# Editing an antibody Fv against the RNA-binding protein Hfq

Our target was the RNA-binding protein Hfq: MKATYNIQDYFLNQLRKDSVPTTVFLISGYQLRGLIKSFDNFTVILESEGKQQLIYKHAISTFAPARNVTLYEQETETEEVTR

Our starting Fv, with its heavy (H:) and light (L:) chains each numbered sequentially, was: VH: EVQLQESGPSLVKPSQTLSLTCSVTGDSITNGLWSWIRKFPGNKLEYMGYIHNEIFKNYHPSLKSRISITRDTSKNQYYLQLNSVTTEDTATYYCASALGDVWGAGTTVTVSS VL: DIVLTQSPATLSVTPGDSVSLSCRASQSVFLFFHWYQQKSHESPRLLIKYKNELVSGIPSRFSGSGSGTDFTLSINSVETEDFGMYFCQQTMHTTWTFGGGTKLEIK

Co-folded model of the target and the binder:
């Protein structure tokens, strides 16, 4: 099973789709800046001016996007349960 | 609405430690990154650093040996400590969200004998 | 450190004029570039983030443009409340820096 409503994947996908400028704060204390170009269960590709960096998710503390992502909670069982 | 307010002394003697408090209301300080910025006489702004939590902090390299930014989540406050101040540390100090969308009113600190 | 050079240092205009303020970075800052306004006795206020994104609550007469190293803040039809200091900022590189400011004043 893969839960279809993974908040992390949804969040990252919105950043990728909308090309949202994002700062990635690493657990090491470094900061990286760019656009989310791709991701999978373990990695994120961040691109800045045509140069890409592959970042392992376990090295990431926080994503700070330039603008808020709308979280789509209507995909949960809440609406189906009430019916 | 998020609001930030600086508090602390307005006068500090050279070689002492400057200690300031930022009180945050309208949001938890655990939600985001919180910074200190100062404005020198002559309108020069300097980004001093930020805190996410006790492990993840960032400081301006020129201040790294003298600066400490800490927080107290139970009081929803974060703090600036700047050691061994000189008259060159005279400035207006602001707390702000790291994205720069919310700022405190600023507090002017004079370093003088 | 990335140096941000703002020009002109002072710009004198009459309300109703349209103006452009320039900021040049010593190396590319990509999209991680922002504009602030600071009026006398007030804290800085973010106007434009990430080159050209207008901050909520800021009048639409403000706009940002540019690329990489050269950035412009435009004010279409300056109003009396717009006079004050304007600062650019970059957050691309490790040490975040501000420009020296442009003073917008009434002619």
């Amino acid at each position: 099973m893969k839960a279809t409503y993974n908040i992390q994947d949804y969040f990252l996908n919105q950043l990728r789709k909308d090309s949202v400028p994002t700062t990635v704060f690493l657990i090491s204390g470094y900061q990286l800046r760019g656009l989310i170009k791709s991701f999978d269960n373990f990695t994120v590709i961040l691109e800045s001016e045509g140069k890409q960096q592959l970042i392992y998710k376990h090295a990431i503390s926080t994503f700070a996007p330039a603008r808020n992502v709308t979280l789509y909670e209507q995909e949960t069982e809440t609406e189906e349960v009430t019916r | 609405e998020v609001q930030l307010q600086e508090s602390g002394p307005s006068l500090v003697k050279p070689s002492q430690t400057l200690s300031l408090t930022c009180s945050v209301t309208g949001d938890s300080i655990t939600n985001g990154l919180w910074s200190w910025i100062r404005k020198f006489p002559g309108n020069k702004l300097e980004y001093m650093g930020y805190i996410h939590n006790e492990i993840f902090k960032n400081y301006h390299p020129s201040l790294k040996s003298r600066i400490s930014i800490t927080r107290d989540t139970s009081k929803n406050q974060y703090y600036l400590q700047l050691n061994s101040v000189t008259t060159e540390d005279t400035a207006t100090y602001y707390c702000a969200s790291a994205l720069g969308d919310v700022w405190g009113a600023g507090t002017t600190v004079t370093v003088s004998s | 450190d990335i140096v941000l050079t703002q020009s002109p240092a002072t710009l004198s205009v009459t309300p109703g004029d349209s103006v452009s303020l320039s900021c040049r970075a010593s190396q590319s800052v990509f999209l991680f570039f922002h504009w602030y306004q600071q009026k006398s006795h007030e804290s800085p206020r973010l106007l434009i983030k990430y080159k050209n994104e207008l901050v909520s609550g800021i009048p639409s007469r403000f706009s940002g443009s540019g690329s990489g190293t050269d950035f412009t803040l435009s004010i279409n039809s300056v109003e009396t409340e717009d006079f004050g200091m304007y600062f650019c900022q970059q957050t691309m590189h490790t040490t975040w820096t501000f420009g020296g400011g442009t003073k917008l004043e009434i002619k």

Every structure and binding effect here was predicted by computer, and none was measured.

## Round 1: H:Ile55Arg and L:Thr94Asn

The predicted outcome for H:Ile55Arg with L:Thr94Asn, compared with the starting design, was a gain. H:Ile55, in CDR-H2, had made no lasting contact, whereas the longer arginine just reached the target's Ile27. In CDR-L3, L:Thr94 had grazed the target's Arg33, and the asparagine brushed Tyr30 and Gln31 as well. Such light touches explained little, though H:His52 and L:Glu53 also settled against the target's Thr62 and Arg67, respectively. This variant became the parent sequence, our running best.

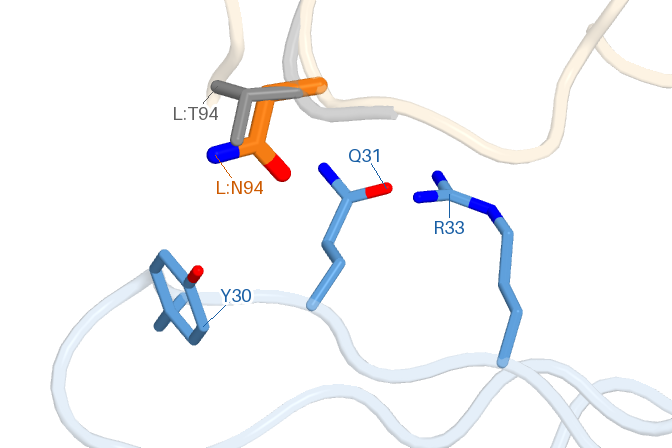
L:Thr94Asn near the target's Tyr30, Gln31 and Arg33, with the old side chain in gray, the new in orange and target residues in blue. Dashes in these pictures mark polar contacts in a single prediction; only those that persist from model to model count as bonds in the text.

## Round 2: L:Ser28Ile and L:Leu31Thr

Once L:Ser28Ile and L:Leu31Thr were made, the predicted interaction was severely undermined, and the Fv could not be placed reliably. In the parent sequence, these CDR-L1 residues had supplied a hydrogen bond to the target's Glu49 and a nonpolar contact with Pro21, respectively. Isoleucine has no hydroxyl and threonine is shorter than leucine, so either edit could have been responsible.

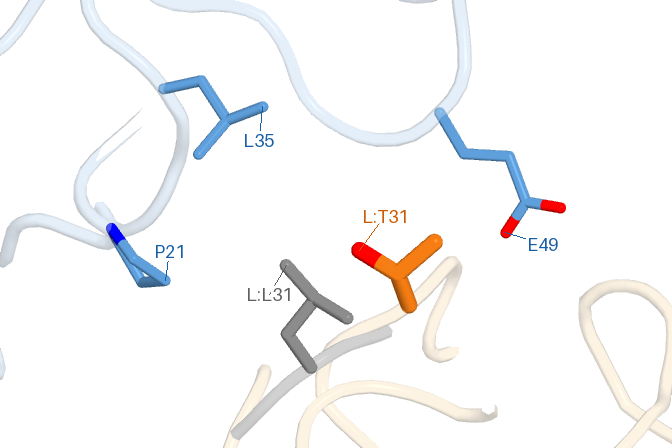
L:Leu31Thr with the target's Pro21, Leu35 and Glu49.

## Round 3: L:Glu53Trp and L:Trp96Phe

Our model estimated that L:Glu53Trp with L:Trp96Phe boosted binding. In CDR-L2, the glutamate had formed a salt bridge with the target's Arg67. Tryptophan gave that up but lay across Pro21, Ala66 and Arg67, suggesting that this patch suited a broad ring. In CDR-L3, L:Phe96 rested against Arg33 as the tryptophan had.

Elsewhere, L:Asn94 gained a hydrogen bond to Arg33, while H:His52 lost its hold on Thr62. We carried both edits forward, unable to divide the credit.

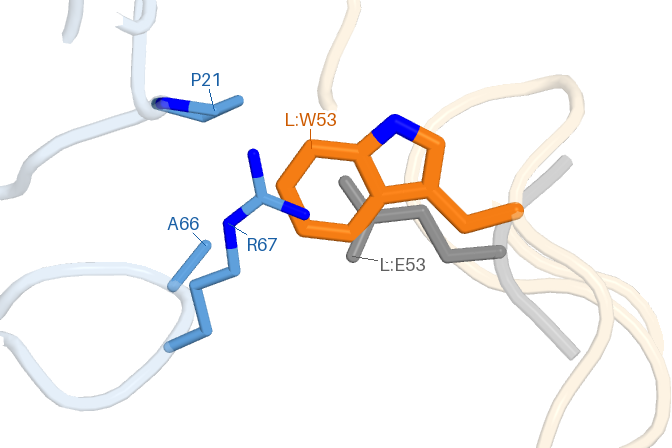
L:Glu53Trp with the target's Pro21, Ala66 and Arg67.

## Round 4: L:Ser28Lys and L:Met92Leu

The predicted effect of L:Ser28Lys with L:Met92Leu was strongly detrimental, leaving no trustworthy complex. Lysine might have seemed a natural partner for the target's Glu49, but it is much longer than the serine that had bonded there. L:Met92 had bound Arg33 through its backbone, which leucine could in principle also do. The old contacts did not settle the cause.

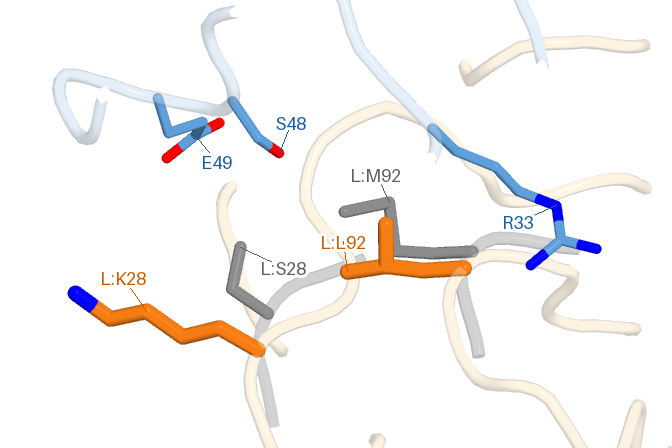
L:Met92Leu and L:Ser28Lys with the target's Arg33, Ser48 and Glu49.

## Round 5: H:Leu33Phe and L:Phe30Met

In the variant with H:Leu33Phe and L:Phe30Met, the modelled hold on the target was far weaker, with no dependable binding position. H:Leu33, in CDR-H1, had leaned on the target's Phe25, and L:Phe30, in CDR-L1, had covered Leu35, Ser48 and Glu49. The added ring may have crowded the first site, or flexible methionine may have filled the second poorly.

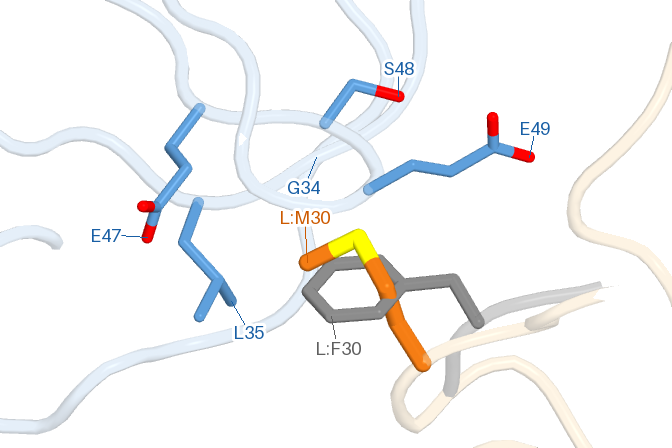
L:Phe30Met beside the target's Gly34, Leu35, Glu47, Ser48 and Glu49.

## Round 6: L:Phe32Leu and L:Phe96Arg

For L:Phe32Leu with L:Phe96Arg, the computed outcome against the parent sequence was a heavy loss, and no convincing complex emerged. Both rings had touched the target's Arg33, with L:Phe32 of CDR-L1 also reaching Pro21 and Gly34. Aromatic faces suit arginine's flat, charged end. This pair removed two of them and introduced a like charge, a plausible source of repulsion.

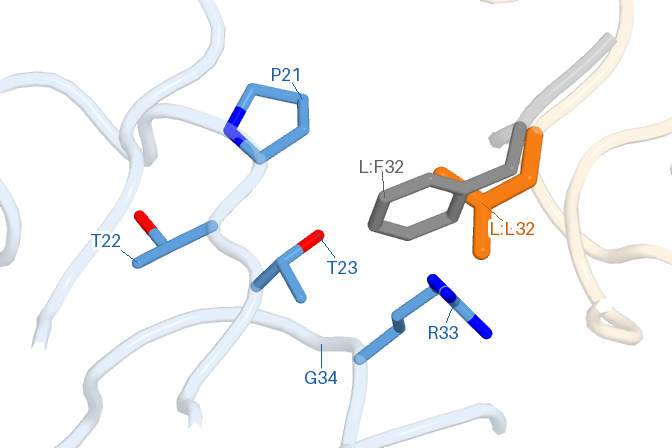
L:Phe32Leu overlaid on the parent's pose, with the target's Pro21, Thr22, Thr23, Arg33 and Gly34.

## Round 7: H:Phe56Met and L:Phe30Leu

With H:Phe56Met and L:Phe30Leu in place, the predicted interaction was badly undermined and the Fv's placement uncertain. H:Phe56, in CDR-H2, had nestled among the target's Phe25, Leu26, Gly29 and Ser61, while L:Phe30 had covered Leu35, Ser48 and Glu49. Both replacements remained hydrophobic, so ring shape probably mattered at one site or both.

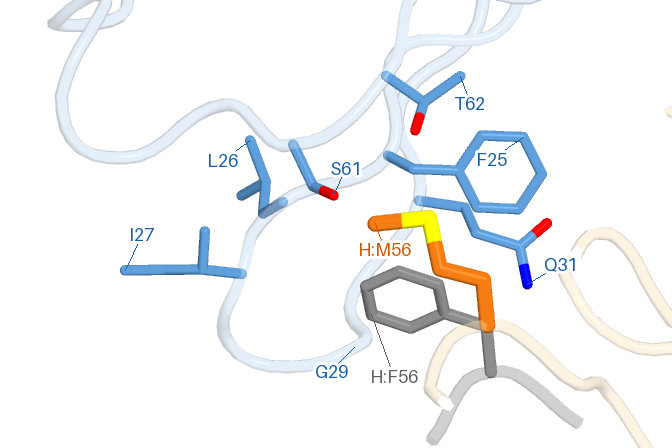
H:Phe56Met among the target's Phe25, Leu26, Ile27, Gly29, Gln31, Ser61 and Thr62.

## Round 8: L:Phe32Leu and L:Ser56Asp

The model estimated that L:Phe32Leu with L:Ser56Asp greatly diminished binding, and it found no reliable arrangement. L:Ser56, in CDR-L2, had made no persistent contact. Suspicion therefore fell on losing the ring that had spanned the target's Pro21, Arg33 and Gly34, although the added charge could have contributed.

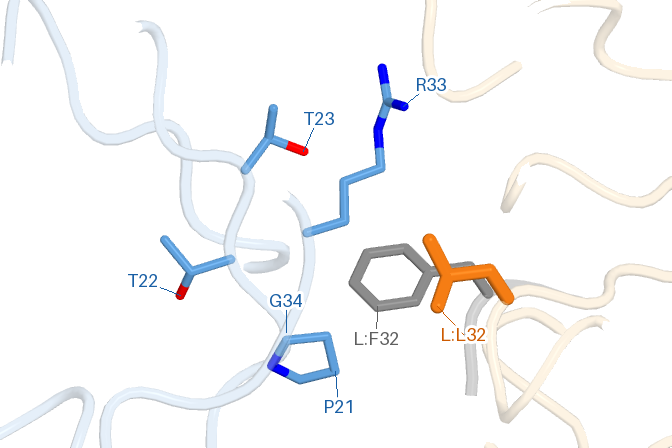
L:Phe32Leu superposed on the parent's pose, near the target's Pro21, Thr22, Thr23, Arg33 and Gly34.

## Round 9: H:Leu99Ile and L:Asn94Glu

The computed effect of H:Leu99Ile with L:Asn94Glu was favorable. Neither side chain at H:99, in CDR-H3, engaged the target steadily. At L:94, however, a hydrogen bond to the target's Arg33 became a salt bridge with close side-chain contact. That charge pairing was the likelier explanation, though it was not tested alone.

L:Phe30 also reached Gly34 and L:Met92 pressed against Arg33, while H:Tyr50 lost its hydrogen bond to Gln31. Both edits entered the parent sequence.

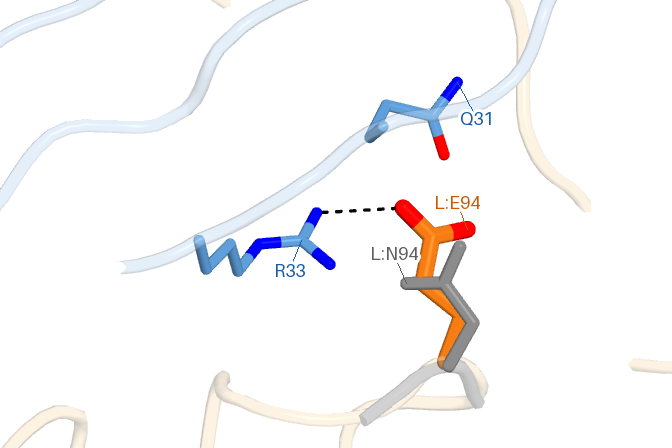
L:Asn94Glu with the target's Gln31 and Arg33.

## Round 10: H:Glu54Asp and L:Thr91Ser

In the variant with H:Glu54Asp and L:Thr91Ser, the predicted hold was stronger. Each edit trimmed a side chain while preserving its chemistry. H:54, in CDR-H2, stayed clear of the target, and L:91, in CDR-L3, kept its backbone hydrogen bond to Arg33. H:Tyr50 gained contact with the target's Phe25, while L:Glu94 sat less snugly against Arg33 but retained its salt bridge. The contacts gave no clear reason for the gain. We kept both edits.

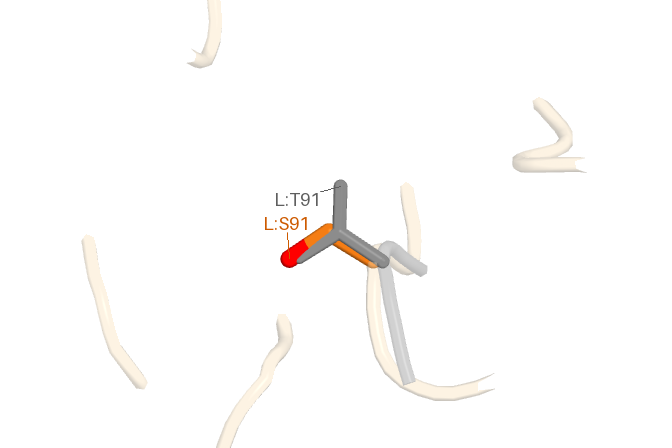
L:Thr91Ser, with no target residue near enough to be drawn.

## Round 11: L:Ser91Glu and L:Phe96Glu

Relative to the new parent sequence, the predicted outcome for L:Ser91Glu with L:Phe96Glu was a large loss. L:91 kept its backbone bond, and L:Glu96 replaced the ring's contact with a salt bridge to the target's Arg33. But L:Glu94 lost its own bridge. We had apparently just moved a charge pair, at the cost of a ring and of crowding three acids into one loop.

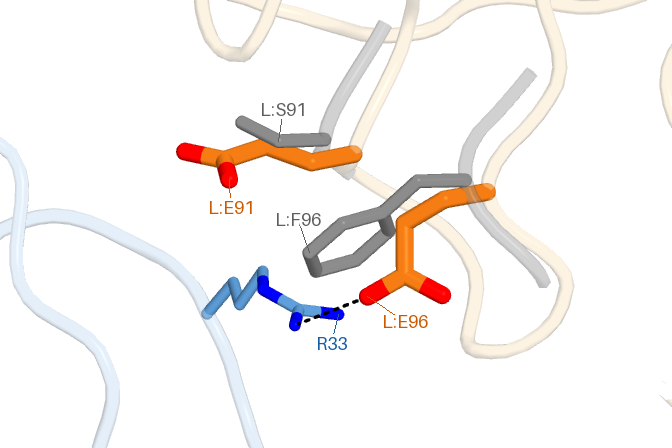
L:Ser91Glu and L:Phe96Glu with the target's Arg33.

## Round 12: H:Phe56Gly and L:Glu94Ile

After H:Phe56Gly and L:Glu94Ile, the modelled interaction was weakened. Glycine, having no side chain, gave up the ring's contacts with the target's Phe25, Leu26, Gly29 and Ser61. Uncharged isoleucine only skimmed Arg33, where glutamate had formed a salt bridge. H:Tyr50 picked up contact and a hydrogen bond with Gln31, evidently too little to compensate.

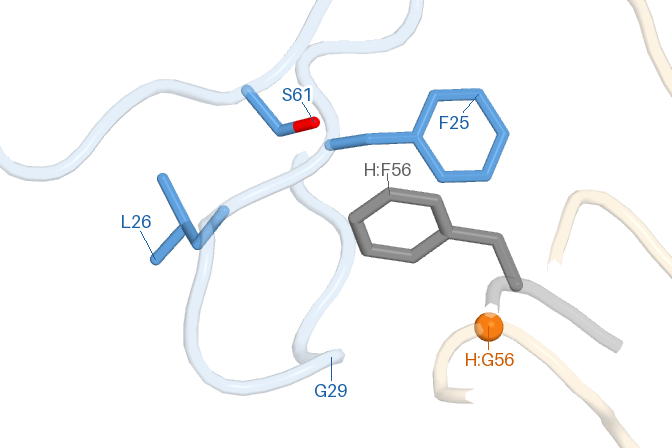
H:Phe56Gly with the target's Phe25, Leu26, Gly29 and Ser61.

## Round 13: L:Ser91Thr and L:Glu94Thr

Our model estimated that L:Ser91Thr with L:Glu94Thr, both returns to starting residues, diminished binding. The backbone bond from L:91 survived, but L:Thr94 merely brushed the target's Gln31 and Arg33. H:Tyr50 traded its contact with Phe25 for a hydrogen bond to Gln31. The missing salt bridge was the most visible cost, though the edit at L:91 may have added to it.

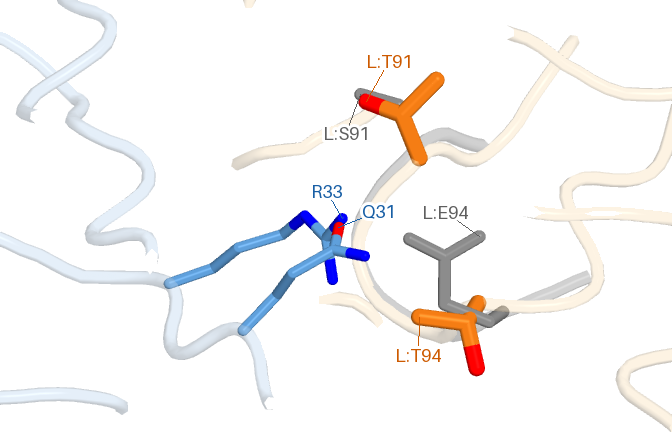
L:Glu94Thr and L:Ser91Thr with the target's Gln31 and Arg33.

## Round 14: L:Glu94Arg and L:Phe96Ser

The effect of L:Glu94Arg with L:Phe96Ser on computed binding was severely detrimental. Both positions had held the target's Arg33, and neither new residue kept a stable contact. The arginine was presumably repelled, and serine was probably too small to stand in for the ring. New contacts from H:Tyr50 to Gln31 and H:His52 to Thr62 did not offset this.

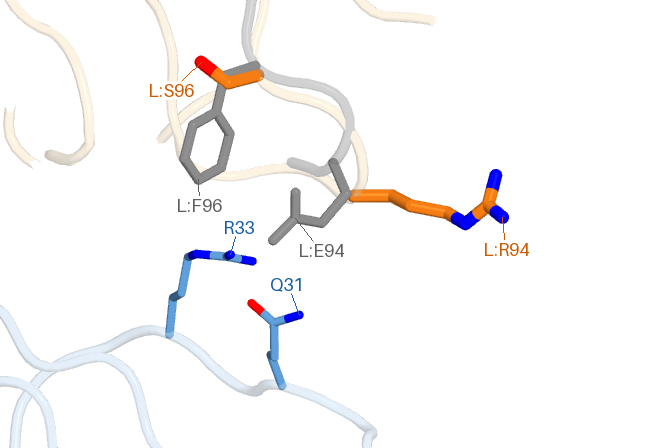
L:Glu94Arg and L:Phe96Ser with the target's Gln31 and Arg33.

## Round 15: L:Tyr50Asn and L:Phe96Ile

In the variant with L:Tyr50Asn and L:Phe96Ile, the expected hold was much weaker. L:Tyr50, in CDR-L2, had touched the target's Pro21 and Ala66, but asparagine reached only Pro21. L:Ile96 lost contact with Arg33.

The changes spread: L:Trp53 left Pro21 and Ala66, and L:Glu94 lost its salt bridge, despite a few new contacts elsewhere. We inferred that these rings also helped position their neighbors.

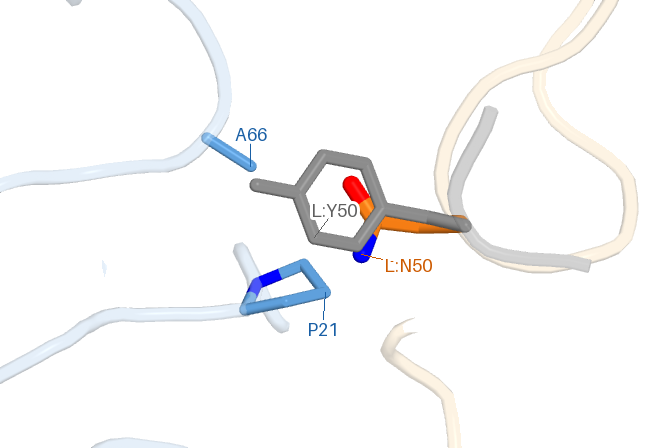
L:Tyr50Asn with the target's Pro21 and Ala66.

## Round 16: H:Arg55Thr and L:Phe30Ile

The modelled outcome for H:Arg55Thr with L:Phe30Ile was a steep loss against the parent sequence. H:55 gave up only a faint touch on the target's Ile27. L:Phe30, however, had covered Gly34, Leu35, Ser48 and Glu49, and isoleucine retained just Glu49. Nearby, L:Ser28 lost its hydrogen bond and L:Leu31 shifted from Leu35 to Pro21. As with methionine and leucine earlier, a nonaromatic side chain seemed unable to seat this loop.

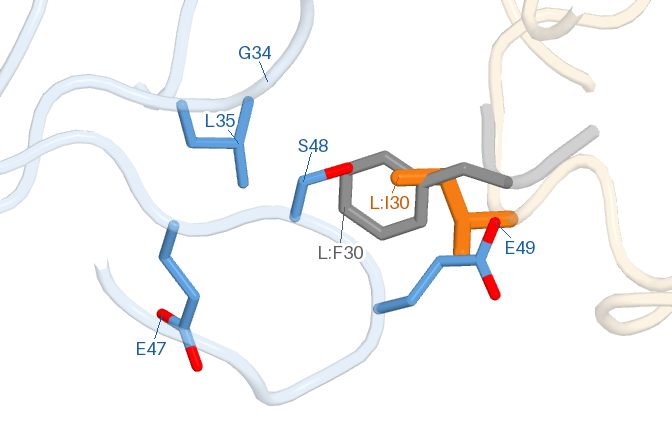
L:Phe30Ile beside the target's Gly34, Leu35, Glu47, Ser48 and Glu49.

## Round 17: L:Phe32Leu and L:Ser91Gln

Once L:Phe32Leu and L:Ser91Gln were made, the predicted interaction was deeply undermined, with no credible placement. Glutamine added bulk where the backbone had bonded to the target's Arg33, and leucine removed the ring against Pro21, Arg33 and Gly34. L:Phe32Leu had now given this result with three different partners, making it the likely cause.

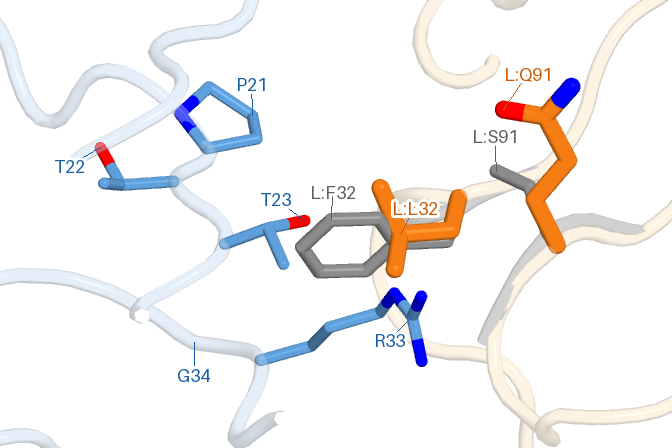
L:Phe32Leu laid onto the parent's pose, with the target's Pro21, Thr22, Thr23, Arg33 and Gly34.

## Round 18: H:Leu33Met and L:Trp53Phe

The model estimated that H:Leu33Met with L:Trp53Phe reduced binding. Methionine preserved leucine's contact with the target's Phe25. Phenylalanine kept Arg67 but no longer reached Pro21 or Ala66, suggesting that this patch needed tryptophan's larger surface, although methionine could have shared in the loss.

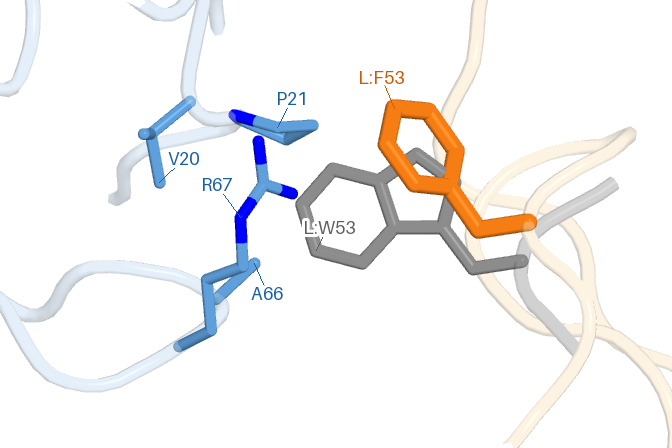
L:Trp53Phe with the target's Val20, Pro21, Ala66 and Arg67.

## What Hfq favored in a binder

The best design overall came from round 10: VH: EVQLQESGPSLVKPSQTLSLTCSVTGDSITNGLWSWIRKFPGNKLEYMGYIHNDRFKNYHPSLKSRISITRDTSKNQYYLQLNSVTTEDTATYYCASAIGDVWGAGTTVTVSS VL: DIVLTQSPATLSVTPGDSVSLSCRASQSVFLFFHWYQQKSHESPRLLIKYKNWLVSGIPSRFSGSGSGTDFTLSINSVETEDFGMYFCQQSMHETFTFGGGTKLEIK

It carried H:Glu54Asp, H:Ile55Arg, H:Leu99Ile, L:Glu53Trp, L:Thr91Ser, L:Thr94Glu and L:Trp96Phe. Its predicted binding was far better than the starting design's, with moderate confidence in the interface.

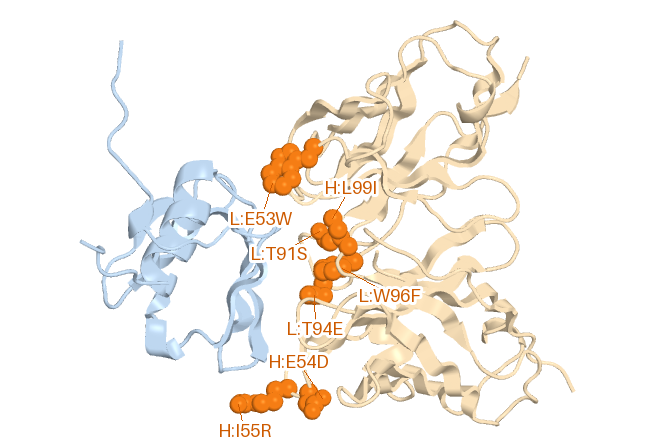
The final complex, with Hfq in pale blue, the Fv in pale orange and side chains that differ from the start as orange spheres.

Because edits came in pairs, each single-position preference was an inference. The predictions centered on the target's Arg33, favoring one acid at L:94, phenylalanines at L:32 and L:96, and backbone hydrogen bonds from L:Ser91 and L:Met92.

Around that center, they favored broad rings: L:Phe30 over the target's Gly34, Leu35, Ser48 and Glu49, and L:Tyr50 with L:Trp53 on the patch formed by Pro21, Ala66 and Arg67. Small, polar L:Ser28 bonded to Glu49, and L:Leu31 met Leu35. On the heavy chain, H:Leu33, H:Tyr50, H:His52 and H:Phe56 surrounded the target's Phe25, with H:Tyr50 also bonding to Arg33 and H:His52 to Thr62.

The predictions disfavored replacing these phenylalanines or L:Tyr50 with nonaromatic side chains, even hydrophobic ones, and shrinking L:Trp53. Near Arg33, they argued against adding positive charge, removing the acid at L:94, or trading a ring for more acids.